# A two-helix minibinder on a flavodoxin-like surface

The surface covered by this binder is built mostly from loops, which present aromatic rings, prolines and exposed backbone, with charged side chains around the margins. It belongs to a flavodoxin-like domain-containing protein from Enterocloster citroniae. The 64-residue binder lays two helices and their adjoining loops across it.

Target sequence: MISAAVETGAKARNGKKILIACFSNTGNTLRVAKVIRRITGGTLCVIYPWQPYPSEYCKLKKQAEKEIRENHRPRLLPFETIPEGYDVIFIGTPCWRGRISPPAASFLERIQTDGKIVIPFCTHRGEERGCVEQDIAVLCPNAQVQAGFHVTNAGGDRIAEELESWIQGLQRQGMDKIK

Starting binder: MEDNLTPEQIRFRRIQLEAYERLRKVAQKALGPGEEPNVENLSPEDRKAYKEILAEYRKVLYSD

The two are predicted to dock like this:
Amino acid sequence: MISAAVETGAKARNGKKILIACFSNTGNTLRVAKVIRRITGGTLCVIYPWQPYPSEYCKLKKQAEKEIRENHRPRLLPFETIPEGYDVIFIGTPCWRGRISPPAASFLERIQTDGKIVIPFCTHRGEERGCVEQDIAVLCPNAQVQAGFHVTNAGGDRIAEELESWIQGLQRQGMDKIK
Amino acid sequence: MEDNLTPEQIRFRRIQLEAYERLRKVAQKALGPGEEPNVENLSPEDRKAYKEILAEYRKVLYSD
Repeated sequence: MISAAVETGAKARNGKKILIACFSNTGNTLRVAKVIRRITGGTLCVIYPWQPYPSEYCKLKKQAEKEIRENHRPRLLPFETIPEGYDVIFIGTPCWRGRISPPAASFLERIQTDGKIVIPFCTHRGEERGCVEQDIAVLCPNAQVQAGFHVTNAGGDRIAEELESWIQGLQRQGMDKIK
Repeated sequence: MEDNLTPEQIRFRRIQLEAYERLRKVAQKALGPGEEPNVENLSPEDRKAYKEILAEYRKVLYSD
């Protein structure tokens, strides 16, 4: 009985299956995703572009800026799981030039989000929030896109408390609304 | 984007790039150049190998 509640990290309260998908280039976004997994019991799915970004900063910056400007959707390595089987999708991305990263955008384009709850979280270096939530809303026009979580780097010492409060707020406000 | 990585971020990138190499080898062998990557399109053996690599690198990246 107890093992059934722990058996699938995909299930949360109310029986909804939770996917936590993220792209993380330097680890910050993945650290936030791990805390969300601990809070929700969801299944973690790391997004890997087919070709990794360059390690050298100037090359990384030029490639990322070009891909964002061109709305490029990189090919992705196979997903660990089948996203169609989930009701709630947390989608994590670094905030690059105020935008969703190309690998995260590519992921959302390749999965079925119609009728699902999509919950953004993003990491940045202290810039303003930008348009990541709007980018996600455009990519997921038939999903219920929730207010996202934004944090500098990987957050501070209270990140787990902040994430828990945010998630509880979503459960009160957004889970009852379809579309 | 960061122009100064911490030692932890440098370590993360090194491990991540190793994971990329191993994962891509399985996917490239199993899928044609234009095929959409889907774990279910891998043979049972390739799917198991792919998931084992993912599990291994998750442990290394989160062992702390």

All structures and outcomes here come from computation, and no affinity has been measured. Mutations are always in the binder, and each mutant is compared with the parent, the best design up to that point.

## 1. Q28E

Judged against the parent, the Q28E mutant's predicted hold on the target is neither firmer nor looser. In the first helix, glutamine only grazes target W50, whereas glutamate rests against it. The added contact brings no evident benefit, and the parent stays.

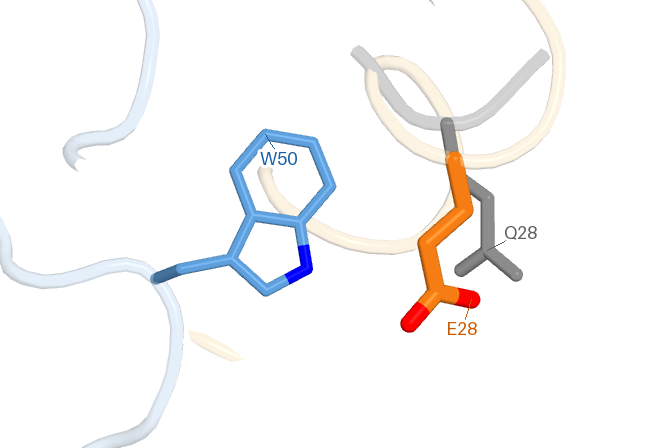
Q28E beside target W50, with the old side chain gray, the new one orange and target residues blue. In every panel, a dashed line is a polar contact in that particular model; the discussion ignores those that don't recur across predictions.

## 2. E2W+L23H

The complex bearing E2W+L23H is likely far looser than the parent's. Near the binder's N-terminus, E2 had hydrogen-bonded to target N28 and lain against target R125, while first-helix L23 had touched target Y48 and L77. The mutant has no reliable modelled placement. Losing either the polar anchor or the hydrophobic contact could be responsible, and both mutations are dropped.

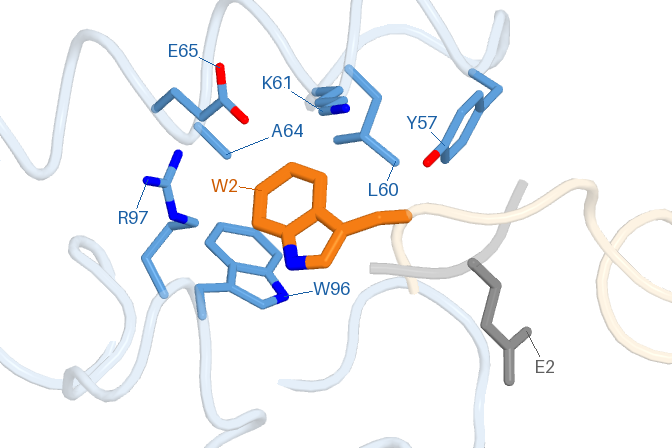
E2W with target Y57, L60, K61 and W96.

## 3. E36D+R58Q

Relative to the parent, E36D+R58Q gives a binder predicted to be equivalent. The shorter aspartate in the connecting loop loses the salt bridge to target R110. In the second helix, glutamine replaces the salt bridge to target E80 with a hydrogen bond. Neither ion pair appears essential, but the parent stands.

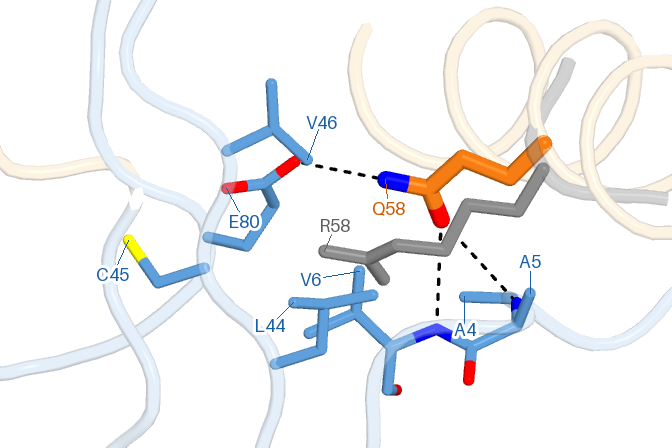
R58Q near target E80.

## 4. Y20M

With Y20M, the modelled hold on the target is firmer. Methionine touches the same hydrophobic patch as tyrosine: target Y48, P49, P52 and L77. Nearby, binder F12 gains contact with target S24, and binder Q16 with target Y48. The slimmer, more flexible side chain may let the first helix settle more closely. This mutant becomes the parent.

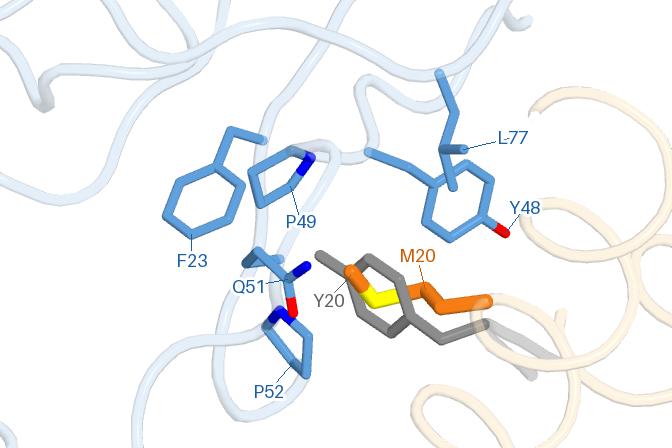
Y20M among target Y48, P49, P52 and L77.

## 5. S63A

The complex bearing S63A is likely no different from the parent's. Near the binder's C-terminus, serine has no lasting contact, and alanine merely brushes target K34 and R37. The hydroxyl seems dispensable, and the parent is unchanged.

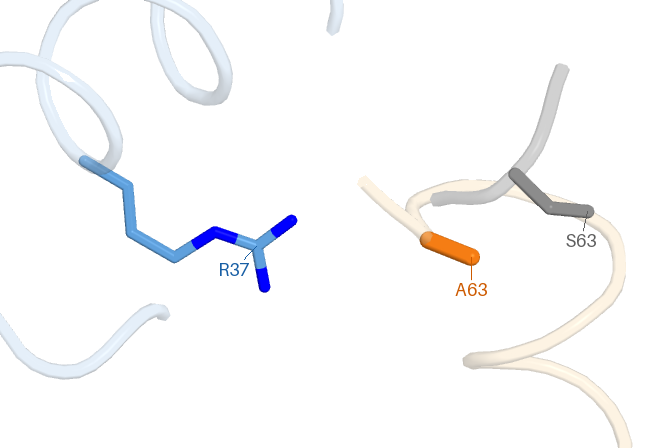
S63A near target R37.

## 6. F12Y+Q16M+V39E+K51R

F12Y+Q16M+V39E+K51R yields a binder expected to match the parent. Tyrosine keeps phenylalanine's contacts with target S24 through G27 and L30, and adds a hydrogen bond to the target S24 backbone. Methionine gives up glutamine's bond to that same backbone but still touches target Y48. V39E weakens loop contact with target P78, and K51R loses a faint touch on target E80. Gains and losses may cancel, and none is kept.

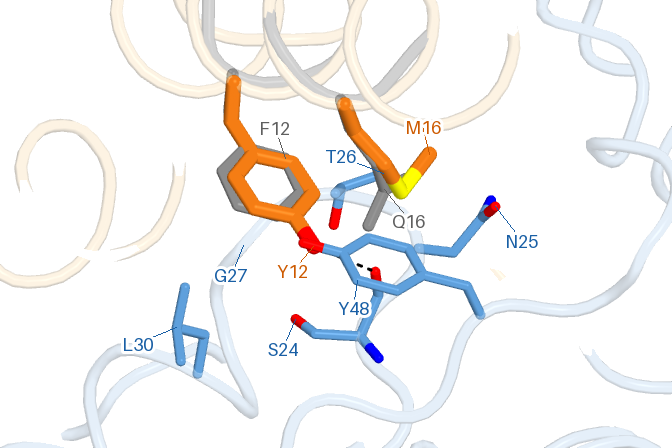
F12Y and Q16M with target S24 through G27, L30 and Y48.

## 7. E36N

The E36N mutant's predicted hold is neither firmer nor looser. Glutamate only skims target R110 in this parent, so the neutral asparagine, which has no stable partner, sacrifices little. Binder N38 gains a hydrogen bond to the target T81 backbone, but the parent remains.

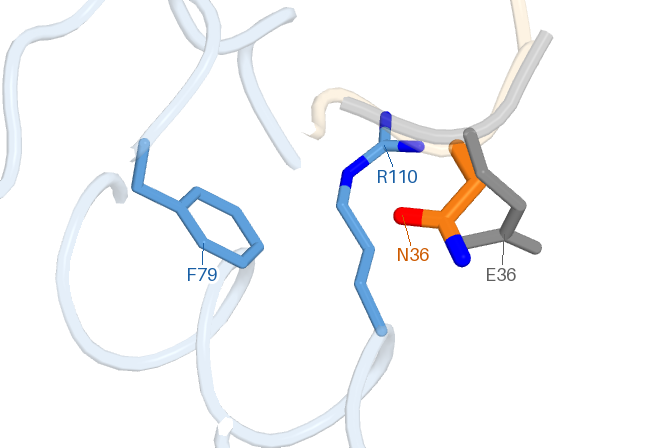
E36N near target F79 and R110.

## 8. E36N+S63A

The complex bearing E36N+S63A is likely about as tight as the parent's. Position 36 stays marginally in touch with target R110, and A63 gains a hydrogen bond to target K34 through its own backbone, which requires no particular side chain. The pair is not adopted here.

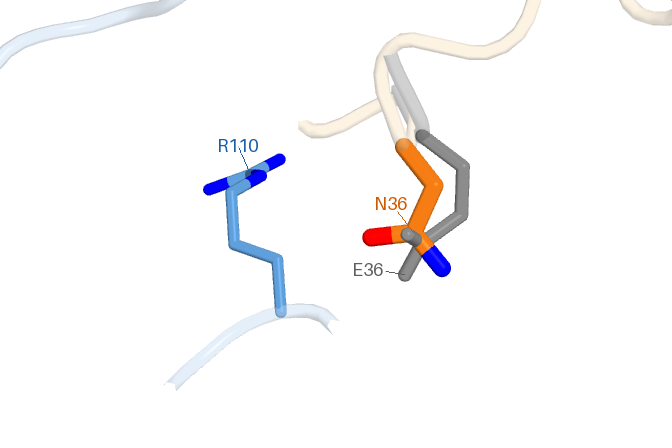
E36N beside target R110.

## 9. F12A+Q16R+M20Y+R47M

Relative to the parent, F12A+Q16R+M20Y+R47M makes a far poorer predicted binder. Alanine loses the ring's contacts along the target S24–G27 loop and with target L30, and arginine loses glutamine's contacts with target S24 and Y48. The restored tyrosine fills its old patch and bonds to the target P49 backbone, while second-helix M47 scarcely reaches target F79.

The binder shifts, and its M1 leaves target L60, K61 and A64. Detachment of the first helix at positions 12 and 16 is a plausible cause, though neither mutation is tested alone. The set is discarded.

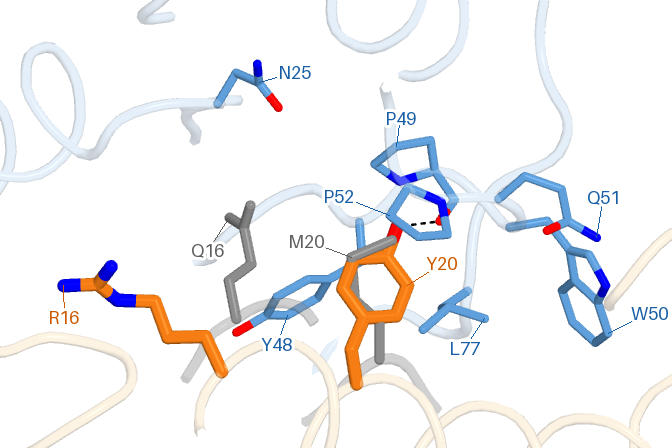
M20Y and Q16R with target N25, Y48, P49, P52 and L77.

## 10. L42F+K51E

With L42F+K51E, the computed hold is essentially unchanged. Phenylalanine reaches from the connecting loop to target P78, where leucine had no consistent contact, and glutamate loses lysine's slight touch on target E80. Both sites seem peripheral, and the parent stays.

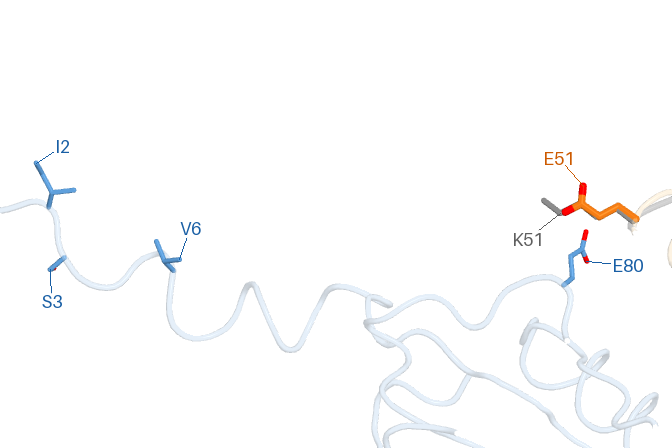
K51E near target E80.

## 11. K51E+Y62E

The complex bearing K51E+Y62E is likely no different from the parent's. Position 51 again leaves target E80. At the end of the second helix, tyrosine only grazes target K34 and R37, whereas glutamate lies against both and pairs with the arginine. The charges are complementary, but an exposed salt bridge often gains little in water. The parent is retained.

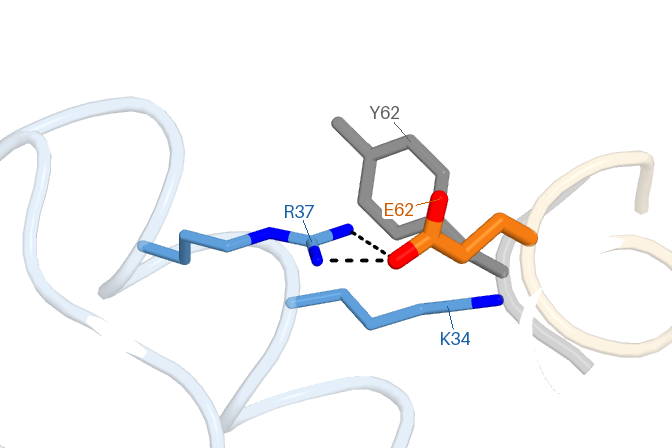
Y62E with target K34 and R37.

## 12. A27E+V39L+R47K+R58F

A27E+V39L+R47K+R58F makes the binder much poorer in the prediction. E27 keeps alanine's contacts with target W50 and P78 and forms a salt bridge with target R75. L39 adds target E80 to valine's contact with target P78, position 47 remains unengaged, and F58 forfeits the salt bridge to target E80. Binder M1 also loses target L60, K61 and A64.

Crowding a carboxylate between tryptophan and proline may be costly, but the four effects cannot be separated. All are dropped.

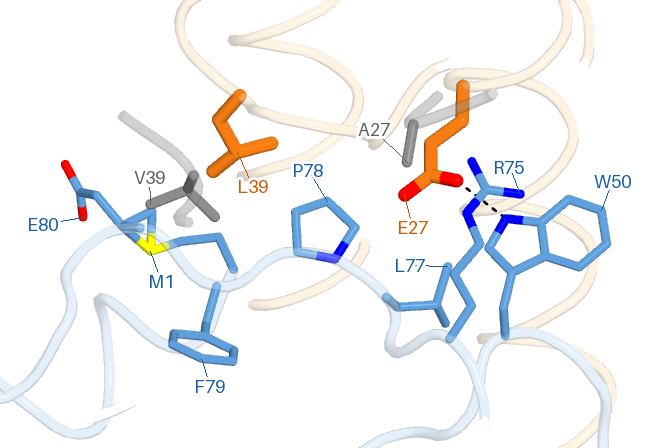
A27E and V39L with target W50, R75, P78 and E80.

## 13. A19L+Y62E

Judged against the parent, the A19L+Y62E mutant's predicted hold is firmer. Leucine reaches target Y48, which alanine did not, although binder L23 loses that contact. E62 now lies on target strand residues L44 and V46, and its backbone bonds to target R37.

Y62E brought no gain alongside K51E, which suggests a role for leucine's hydrophobic contact. However, E62 sits differently here, so the credit stays with the pair. Both enter the parent.

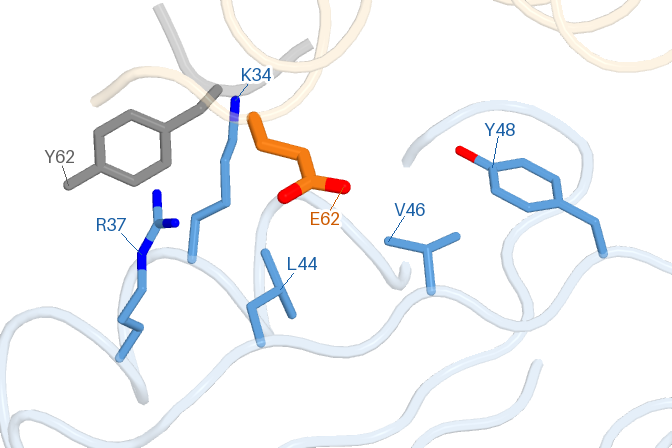
Y62E with target K34, R37, L44 and V46.

## 14. L17N

The complex bearing L17N is likely as tight as the parent's. Asparagine touches target P52 just as leucine does, so this first-helix position apparently need not be hydrophobic. Leucine stays.

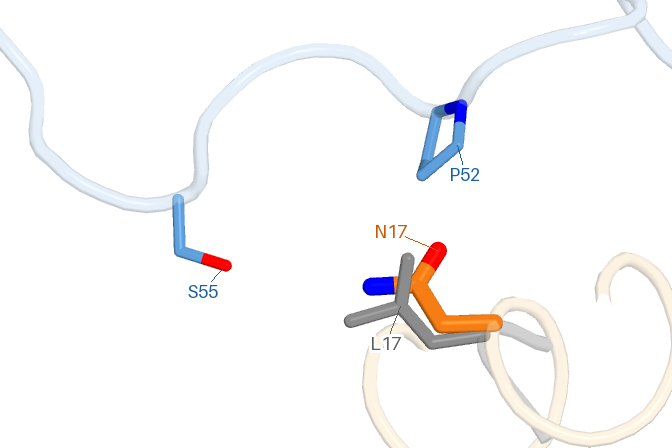
L17N beside target P52 and S55.

## 15. Q28V+Y50L

Relative to the parent, Q28V+Y50L gives a poorer predicted binder. Valine preserves contact with target W50. In the second helix, leucine still touches target P78 but cannot make tyrosine's hydrogen bond to that residue's backbone. The connecting loop gains contacts with target W50 while losing others with target R75, P78 and F79. The missing hydroxyl may be responsible, though valine's effect is not isolated. Neither is kept.

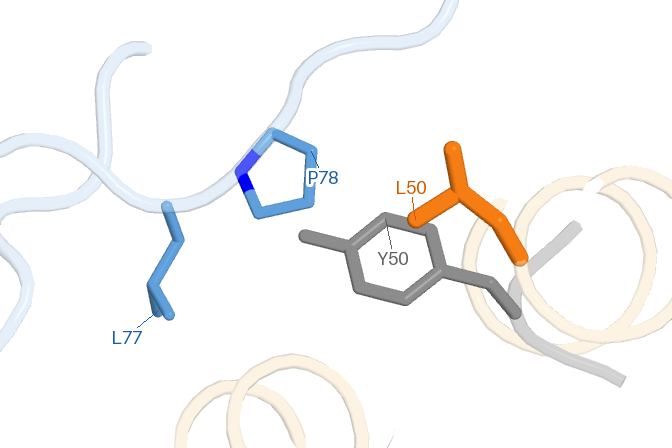
Y50L with target L77 and P78.

## 16. P33D+G34K+E36N+S63A

With P33D+G34K+E36N+S63A, the modelled hold on the target is firmer. Position 33 still only brushes target R75, but the K34 backbone in the binder now hydrogen-bonds to that arginine, where glycine had no steady partner. N36 gives up a salt bridge to target R110 and grazes target P78, while binder E35 takes over the bridge. Position 63 keeps its backbone bond to target K34, and binder E8 pairs with target R31.

E36N+S63A made no difference in an earlier parent, so reshaping of the loop at positions 33 and 34 may contribute. All four are carried forward.

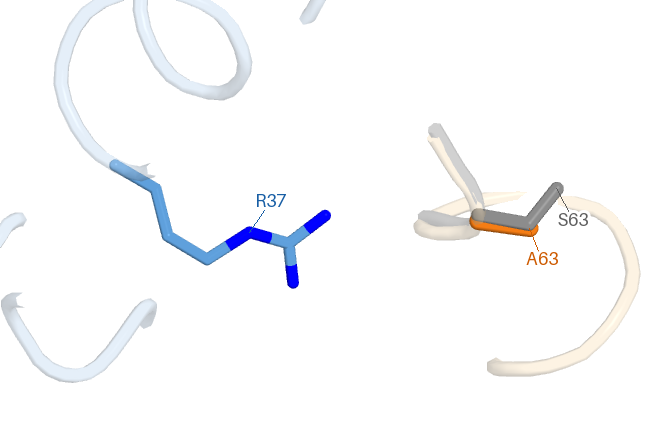
S63A near target R37.

## What the target asks of a binder

The best design combines A19L, Y20M, P33D, G34K, E36N, Y62E and S63A, and is predicted to bind far better than the starting binder.

Final binder: MEDNLTPEQIRFRRIQLELMERLRKVAQKALGDKENPNVENLSPEDRKAYKEILAEYRKVLEAD

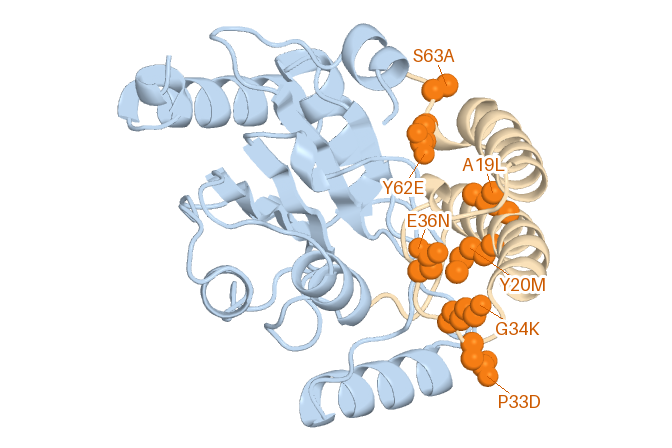
The final complex, with the target pale blue, the binder pale orange and side chains that differ from the start as orange spheres.

The predictions favor a first helix fitted closely to the target's loops. Binder position 12 suits an aromatic ring over target N25–G27, with a hydrogen-bond donor at 12 or 16 for the target S24 backbone. Positions 19, 20 and 23 suit aliphatic side chains against target Y48 and L77. Methionine over tyrosine at 20 is the only improvement traced to a single mutation.

Beyond this helix, the models favor keeping glutamate at binder position 2 for target N28, a small residue at 27 between target W50 and P78, and tyrosine at 50 for the target P78 backbone. The connecting loop and C-terminus contribute largely through backbone hydrogen bonds, while positions 17, 36, 51 and 63 tolerate the changes tried.

The changes to avoid, each implicated only in combination, are stripping the ring from position 12, placing bulk at 2, introducing polar groups at 23 or 27, and removing the hydroxyl at 50. An extra salt bridge is not enough to ensure tighter predicted binding.